Minibinder variants against a nucleoside diphosphate kinase regulator

The chemical problem at this site is one of mixed polarity. The target, a nucleoside diphosphate kinase regulator from Gammaproteobacteria, presents a helix on which alanines and a leucine lie beside threonines and charged residues. A binder has to cover the nonpolar surface while accommodating the polar groups around it. All structures and binding outcomes here are in silico predictions, based on a model's view of the interface and not on measurement.

Target sequence: MSIPPHIRMSATDLARIETLLETLTPQQCPGLETLEAELARAEILPLAQMPDNVVRMHSRVRFRLLPGDSEFCLTLVYPHEVQGQQERISILAPVGSALLGLTVGDRIDWPGPGGKPLRVELIDVSHAAL

Starting binder, 92 residues: MSEERRRKIERLLERSEFWLDYIENHPSDIEEAKLYMRIVFRHITFVFELSEEEYNYLVSILEKMDKEEAEELVRIMRALVLRLLRINRRRQ

Backbone model:
């Protein structure tokens, strides 16, 4: 029983994600309804006003599994940009959709093996030039 | 028309209203406004069952507009979207 973290999103990311989702069926994206619910509750900002410590599309995200010190790094991308790169995660994947809009220091639960949630803490976010 | 299609139309028209309201209430450059207006055009394309060629033609017109023309288009499209929402909700 936890309150989902506050999420913030650029208007341009929202626009691009909404366009992508309109082309999908529930069979193509099983988490579609969940992602749509996350988008609906997001605080929407102009891109110029987005804080640097908030996950955006194309952010490199470093996070830690709790309890413990295991750290991982992923880059959040659109599906066609995954291109077989292990460190890239699609916005349509449950892990990817759960990261979007989070702020450094946030903790969330990811779906884990056998239905057990994995608790994750966001440590760092950086952004590549596009 | 199926209930599934009717609900999708309602959702798309509500999202179009959001984007049109966002354009009017958040100062942005004309290219950003056109980005959001293309989304509205995609929704209208679904609602009226337009072809991809027809959609592309509408976008081509949008791309040629100056700021004043785009602002007028936003007002026109907002009125259309609100009317379509009322019509679609009455079919229930």

The starting design meets the target with two helices. On helix 1, binder R15 forms a salt bridge with target E18, while binder W19 hydrogen-bonds to that glutamate and lies across target A11, L14, A15 and E18. Binder F18 rests on target L14, and binder Y22 on target A11. On helix 2, binder L35 contacts target T12, binder Y36 covers target A11 and A15, binder I39 meets target A15, and binder H43 hydrogen-bonds to target E22.

Every substitution is in the binder. Each variant is built on and compared with the incumbent, the best design up to that point.

Variant 1. With R15L, L35V and Y36A in place, the binder is predicted to underperform the incumbent. The model cannot place it confidently. Leucine cannot form the salt bridge to target E18, and the smaller helix 2 side chains offer less cover for target A11, T12 and A15. Any of these could be responsible, and the starting design remains the incumbent.

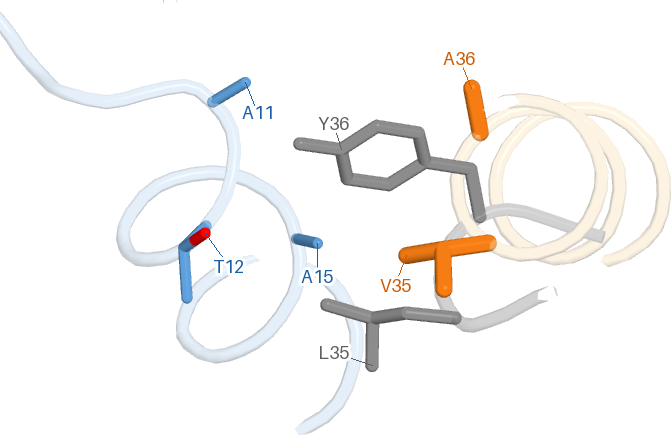
Binder Y36A and L35V beside target A11, T12 and A15, with old side chains gray, new ones orange and target residues blue. Each close-up shows one of several predicted models, with close polar atoms joined by dashes; the text goes by what most predictions agree on, which may be fewer bonds.

Variant 2. The predicted effect of Y22E and Y36F on binding is negative. No dependable pose emerges. Y22E replaces a ring resting on target A11 with a carboxylate, plausibly a poor partner for a methyl group. Y36F only removes a hydroxyl from the ring over target A11 and A15, but the two effects cannot be separated. Neither is kept.

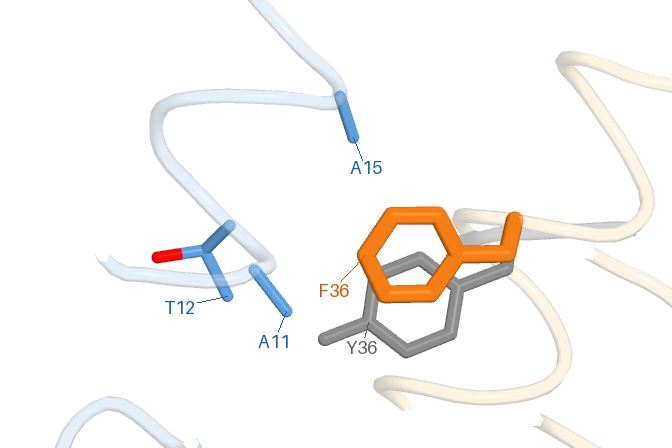
Y36F laid onto the earlier design's pose, near target A11, T12 and A15.

Variant 3. For R15Y, F18L and H43N, the model expects binding to fall. The binder's position becomes uncertain. The set removes the charge paired with target E18, shrinks the side chain on target L14 and shortens the hydrogen-bond partner of target E22. Disturbing both glutamate contacts may be costly, though no substitution is isolated. All three are dropped.

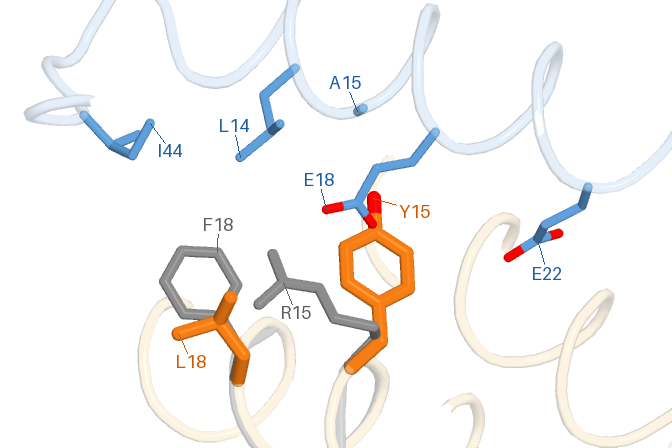
R15Y and F18L laid onto the earlier design's pose, with target L14, A15, E18, E22 and I44.

Variant 4. Binding to the target under L12E is predicted to be impaired. Binder L12 only grazes target E22, yet this substitution alone leaves the model without a reliable complex. Repulsion between neighbouring carboxylates is a likely reason, so even a marginal position may be sensitive to charge. The leucine stays.

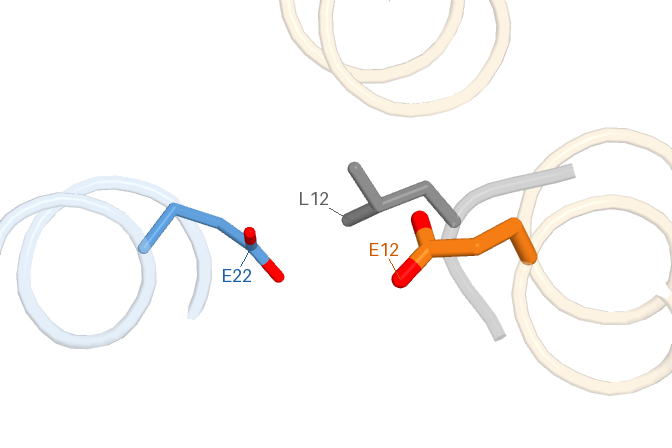
L12E next to target E22.

Variant 5. Assuming the binder acquires I39L, the complex is expected to be much more stable. Isoleucine contacts only target A15, whereas leucine also reaches target E18 and T19. Binder L35 gains contacts with target A15 and R16, while binder F18 leaves target L14. Leucine branches farther from the backbone and favors helices more than isoleucine, which may let helix 2 sit more closely against the target. This variant becomes the incumbent.

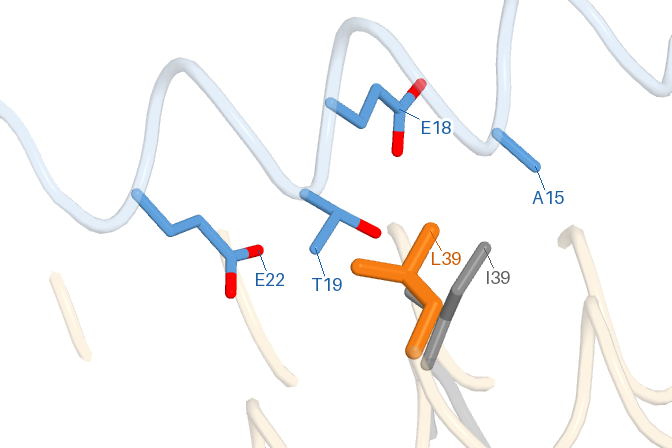
I39L among target A15, E18, T19 and E22.

Variant 6. The variant assessed here carries Y36I and H43L, and its predicted binding is weaker than the incumbent's. Binder Y36 covers target A11, T12 and A15, but isoleucine only brushes the two alanines. Binder L43 lies against target E22 without the histidine's hydrogen bond. Binder F18 picks up target I44, while binder E32 loses target T12 and binder L35 loses target A15. Either substitution could account for the decline, and neither is kept.

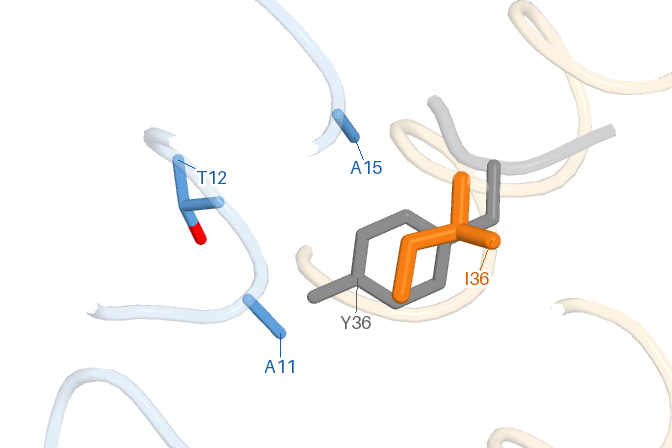
Y36I facing target A11, T12 and A15.

Variant 7. With W19K, L39S and R42P in place, the binder is predicted to underperform the incumbent by a wide margin. The model finds no convincing arrangement. The indole spanning target A11, L14, A15 and E18 is gone, as is the leucine on target A15, E18 and T19. Binder R42 only skims target E22, but proline there could distort helix 2. Each is a credible cause, and all are discarded.

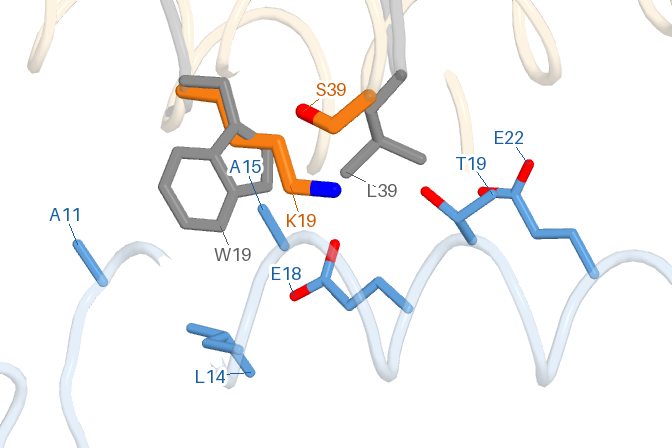
W19K and L39S laid onto the earlier design's pose, with target A11, L14, A15, E18, T19 and E22.

Variant 8. The computed effect of R15K, L35F and Y36R on binding is strongly negative. The binding mode is unresolved. Lysine keeps the charge facing target E18 but lacks arginine's geometry. Phenylalanine may crowd target T12, A15 and R16, and binder R36 brings a charge to the patch formed by target A11, T12 and A15. Their shares of the loss are unknown, and the incumbent stands.

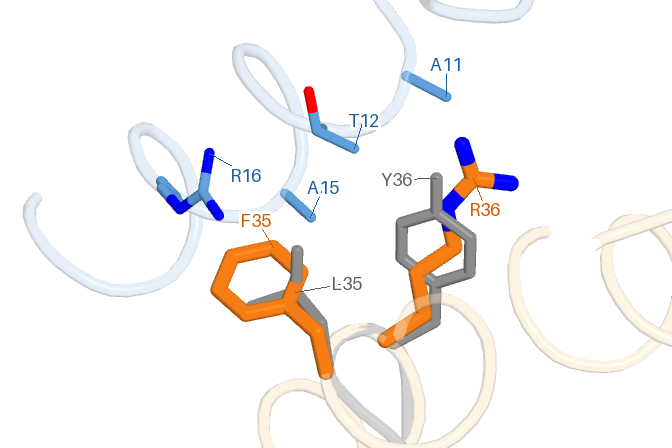
Y36R and L35F laid onto the earlier design's pose, beside target A11, T12, A15 and R16.

Variant 9. For K8R, R11Y and Y22F, the model expects binding to rise. Binder F22 keeps the tyrosine's contact with target A11 and adds target I44 and P46, nonpolar neighbours that may suit a ring without a hydroxyl. Binder R8 now just reaches target E22, and binder position 11 still has no persistent contact. Binder H26 also settles on target P46, and binder H43 against target E22. Y22F offers the most visible explanation but is not tested alone. All three are carried forward.

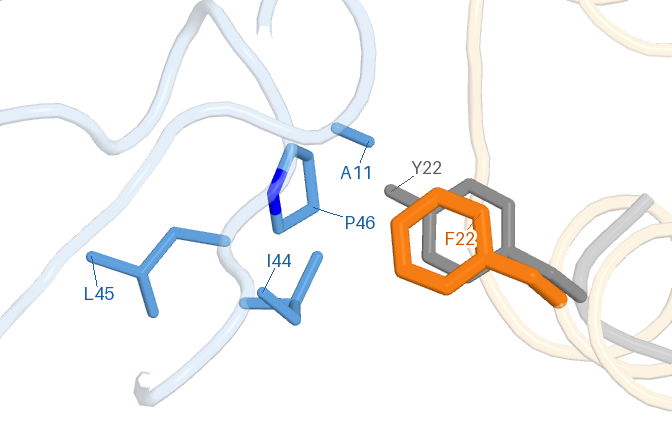
Y22F with target A11, I44, L45 and P46.

Variant 10. Binding under R5E is predicted to be severely impaired. Neither side chain makes a lasting contact with the target. Binder L12 and H43 lose their packing against target E22, while binder L39 gains packing against target E18. These shifts hardly explain so large a drop. The charge reversal may act at a distance on the acidic patch, or alter helix 1 itself. Binder R5 is retained.

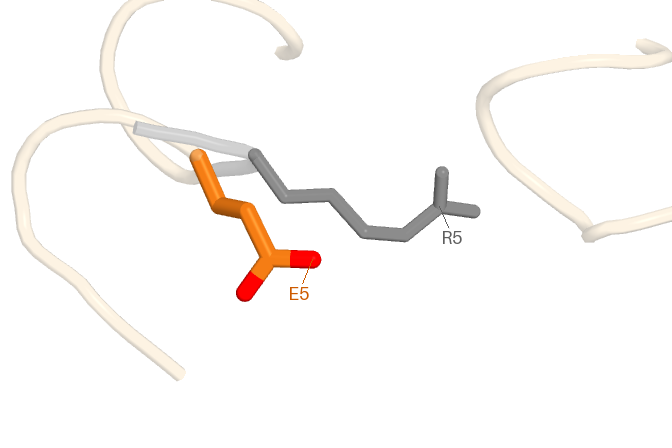
R5E, with no target residue close enough to be drawn.

Variant 11. Assuming the binder acquires S28V and T45V, the complex is expected to be more stable. Neither position, one in a loop and one in helix 2, contacts the target steadily before or after. Binder P27 comes to rest on target P46, and binder L12 loses target E22. A small adjustment of the loop is possible, but the contacts do not establish a cause. Both valines enter the incumbent.

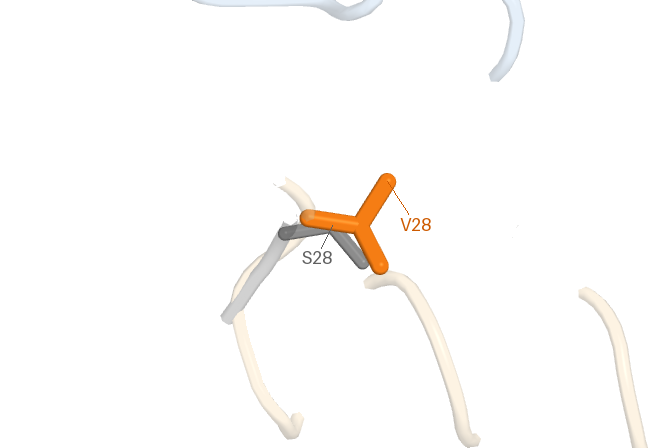
S28V, with no target residue within drawing range.

Variant 12. Here it is E32D that is assessed, and its predicted binding is weaker than the incumbent's. Glutamate and aspartate alike make only light contact with target T12 and L47, but binder Y36 loses its packing on target T12. Since the charge is unchanged, the shorter reach or aspartate's lower helix propensity may be responsible. The glutamate stays.

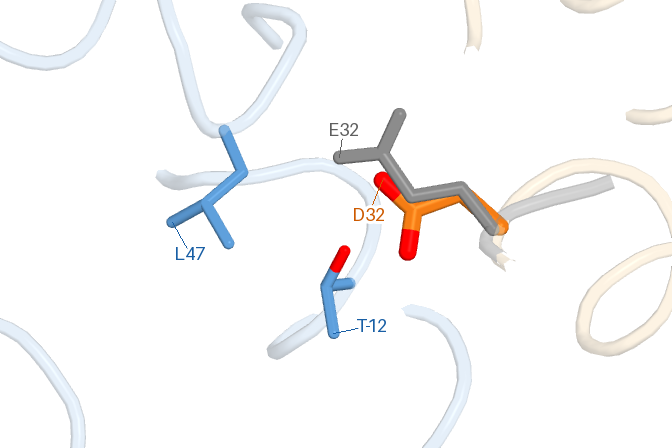
E32D near target T12 and L47.

Variant 13. With Y36I, S51P and D66N in place, the binder is predicted to outperform the incumbent. Isoleucine gives up the tyrosine's packing on target A11, T12 and A15 and its hydrogen bond to the target T12 backbone, keeping only a faint touch on the alanines. Binder loop positions 51 and 66 have no steady target contact in either form. Elsewhere, binder R8 hydrogen-bonds to the target E22 backbone, binder L12 regains that residue and binder F22 adds target L45, while binder F18 loses target L14.

The binder may be settling differently, though no one substitution can be credited. Y36I also appears in variant 6, so its companions or the intervening substitutions evidently matter. All three are adopted.

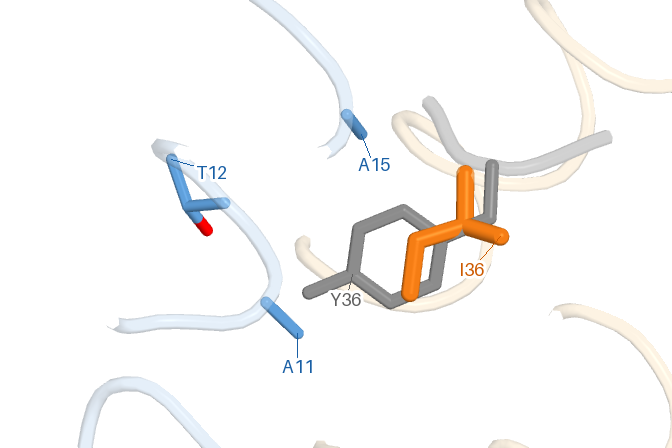
Y36I alongside target A11, T12 and A15.

Variant 14. The predicted effect of Y11W, H43Q and V74A on binding is negative. Binder Q43 keeps the hydrogen bond to target E22 but not the histidine's packing. Binder R8 and L12 lose their contacts with that glutamate too. Binder position 11 only grazes it with either ring, and position 74, in helix 4, has no steady target contact. A looser hold around target E22 is a plausible cause. The set is not kept.

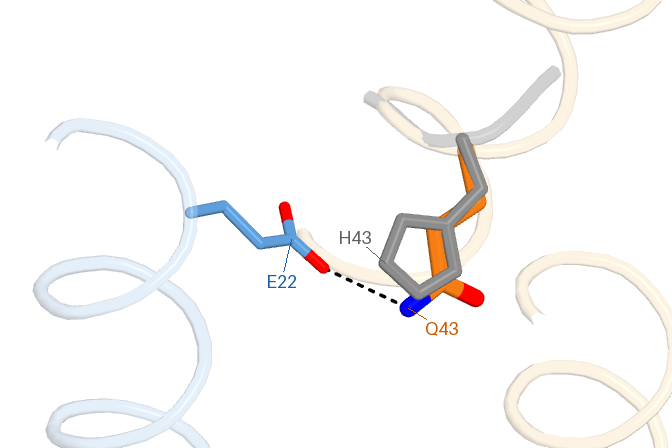
H43Q beside target E22.

Variant 15. For W19K, the model expects binding to fall sharply. No trustworthy pose remains. This isolates one substitution from variant 7 and shows that it can undo the predicted interface by itself. Lysine could pair with target E18, but its flexible chain probably cannot replace a flat indole that both hydrogen-bonds there and covers target A11, L14 and A15. The tryptophan is retained.

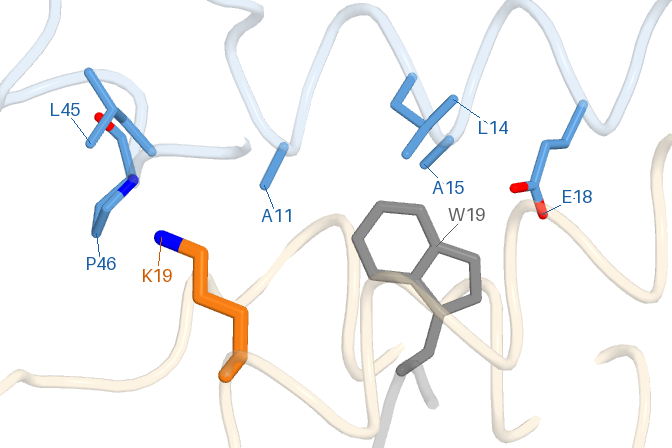
W19K laid onto the earlier design's pose, with target A11, L14, A15, E18, L45 and P46.

Variant 16. Binding under R15W, E32D and H43E is predicted to be greatly impaired. The model cannot settle on a complex. In this incumbent, binder E32 hydrogen-bonds to the target T12 side chain and the target T12 and L47 backbones, and lies against target P46 and L47. Aspartate may fall short of these partners. R15W removes the salt bridge to target E18, and H43E sets a like charge opposite target E22. All could contribute, and none is kept.

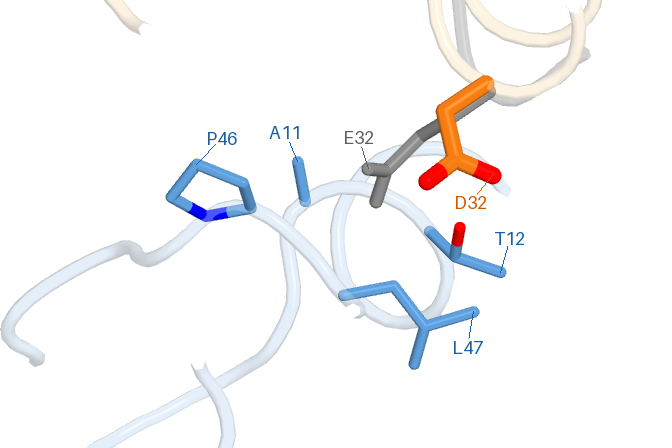
E32D laid onto the earlier design's pose, near target A11, T12, P46 and L47.

Variant 17. Assuming the binder acquires R8Q, R15Y and L39P, the complex is expected to be far less stable. Its geometry cannot be predicted with confidence. The set removes two arginines, one bonded to the target E22 backbone and one paired with target E18. Proline replaces the leucine on target A15 and T19 and may kink helix 2. The effects are inseparable, and the incumbent is unchanged.

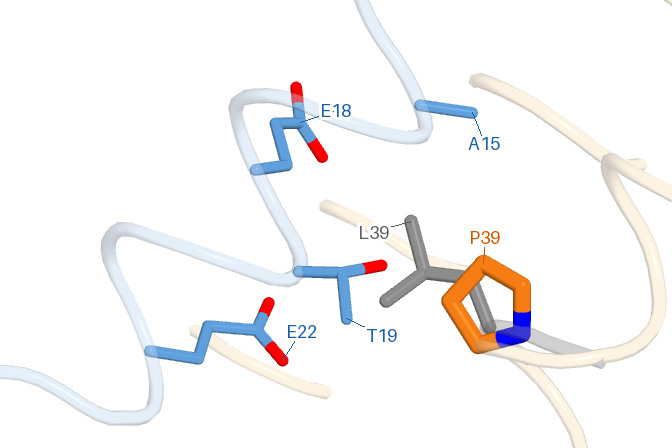
L39P laid onto the earlier design's pose, with target A15, E18, T19 and E22.

The best design overall is variant 13, which carries K8R, R11Y, Y22F, S28V, Y36I, I39L, T45V, S51P and D66N. Its interface is modelled with confidence, and its predicted binding is far stronger than that of the starting design.

Final binder: MSEERRRRIEYLLERSEFWLDFIENHPVDIEEAKLIMRLVFRHIVFVFELPEEEYNYLVSILEKMNKEEAEELVRIMRALVLRLLRINRRRQ

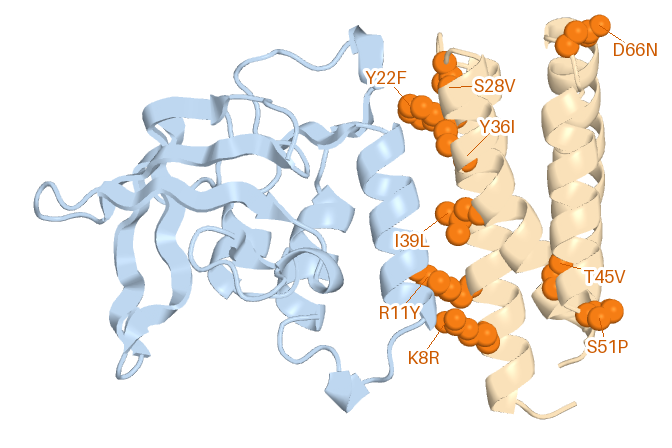
The whole final complex, with the target pale blue, the binder pale orange and side chains that differ from the start shown as orange spheres.

Over the target helix, the predictions favor nonpolar side chains of the right shape: tryptophan at binder position 19 for target A11, L14, A15 and E18, and leucine at position 39 for target A15 and T19. Single substitutions support both. Binder L35 adds cover on target T12 and R16. Binder F22 extends the interface to target I44, L45 and P46, with binder H26 and P27 also on that proline. A ring at binder position 36 is not required.

At the polar edges, the predictions favor glutamate over aspartate at binder position 32, facing target T12 and L47. They also favor binder R15 opposite target E18, and binder R8, L12 and H43 around target E22. Every variant replacing binder R15 or H43 fares worse, although neither is ever changed alone.

The predictions argue against acidic residues at binder positions 5 and 12 and against lysine at position 19. On evidence from combined substitutions only, they also disfavor prolines within helix 2, an acid at binder position 43, and charged side chains against the target's alanines.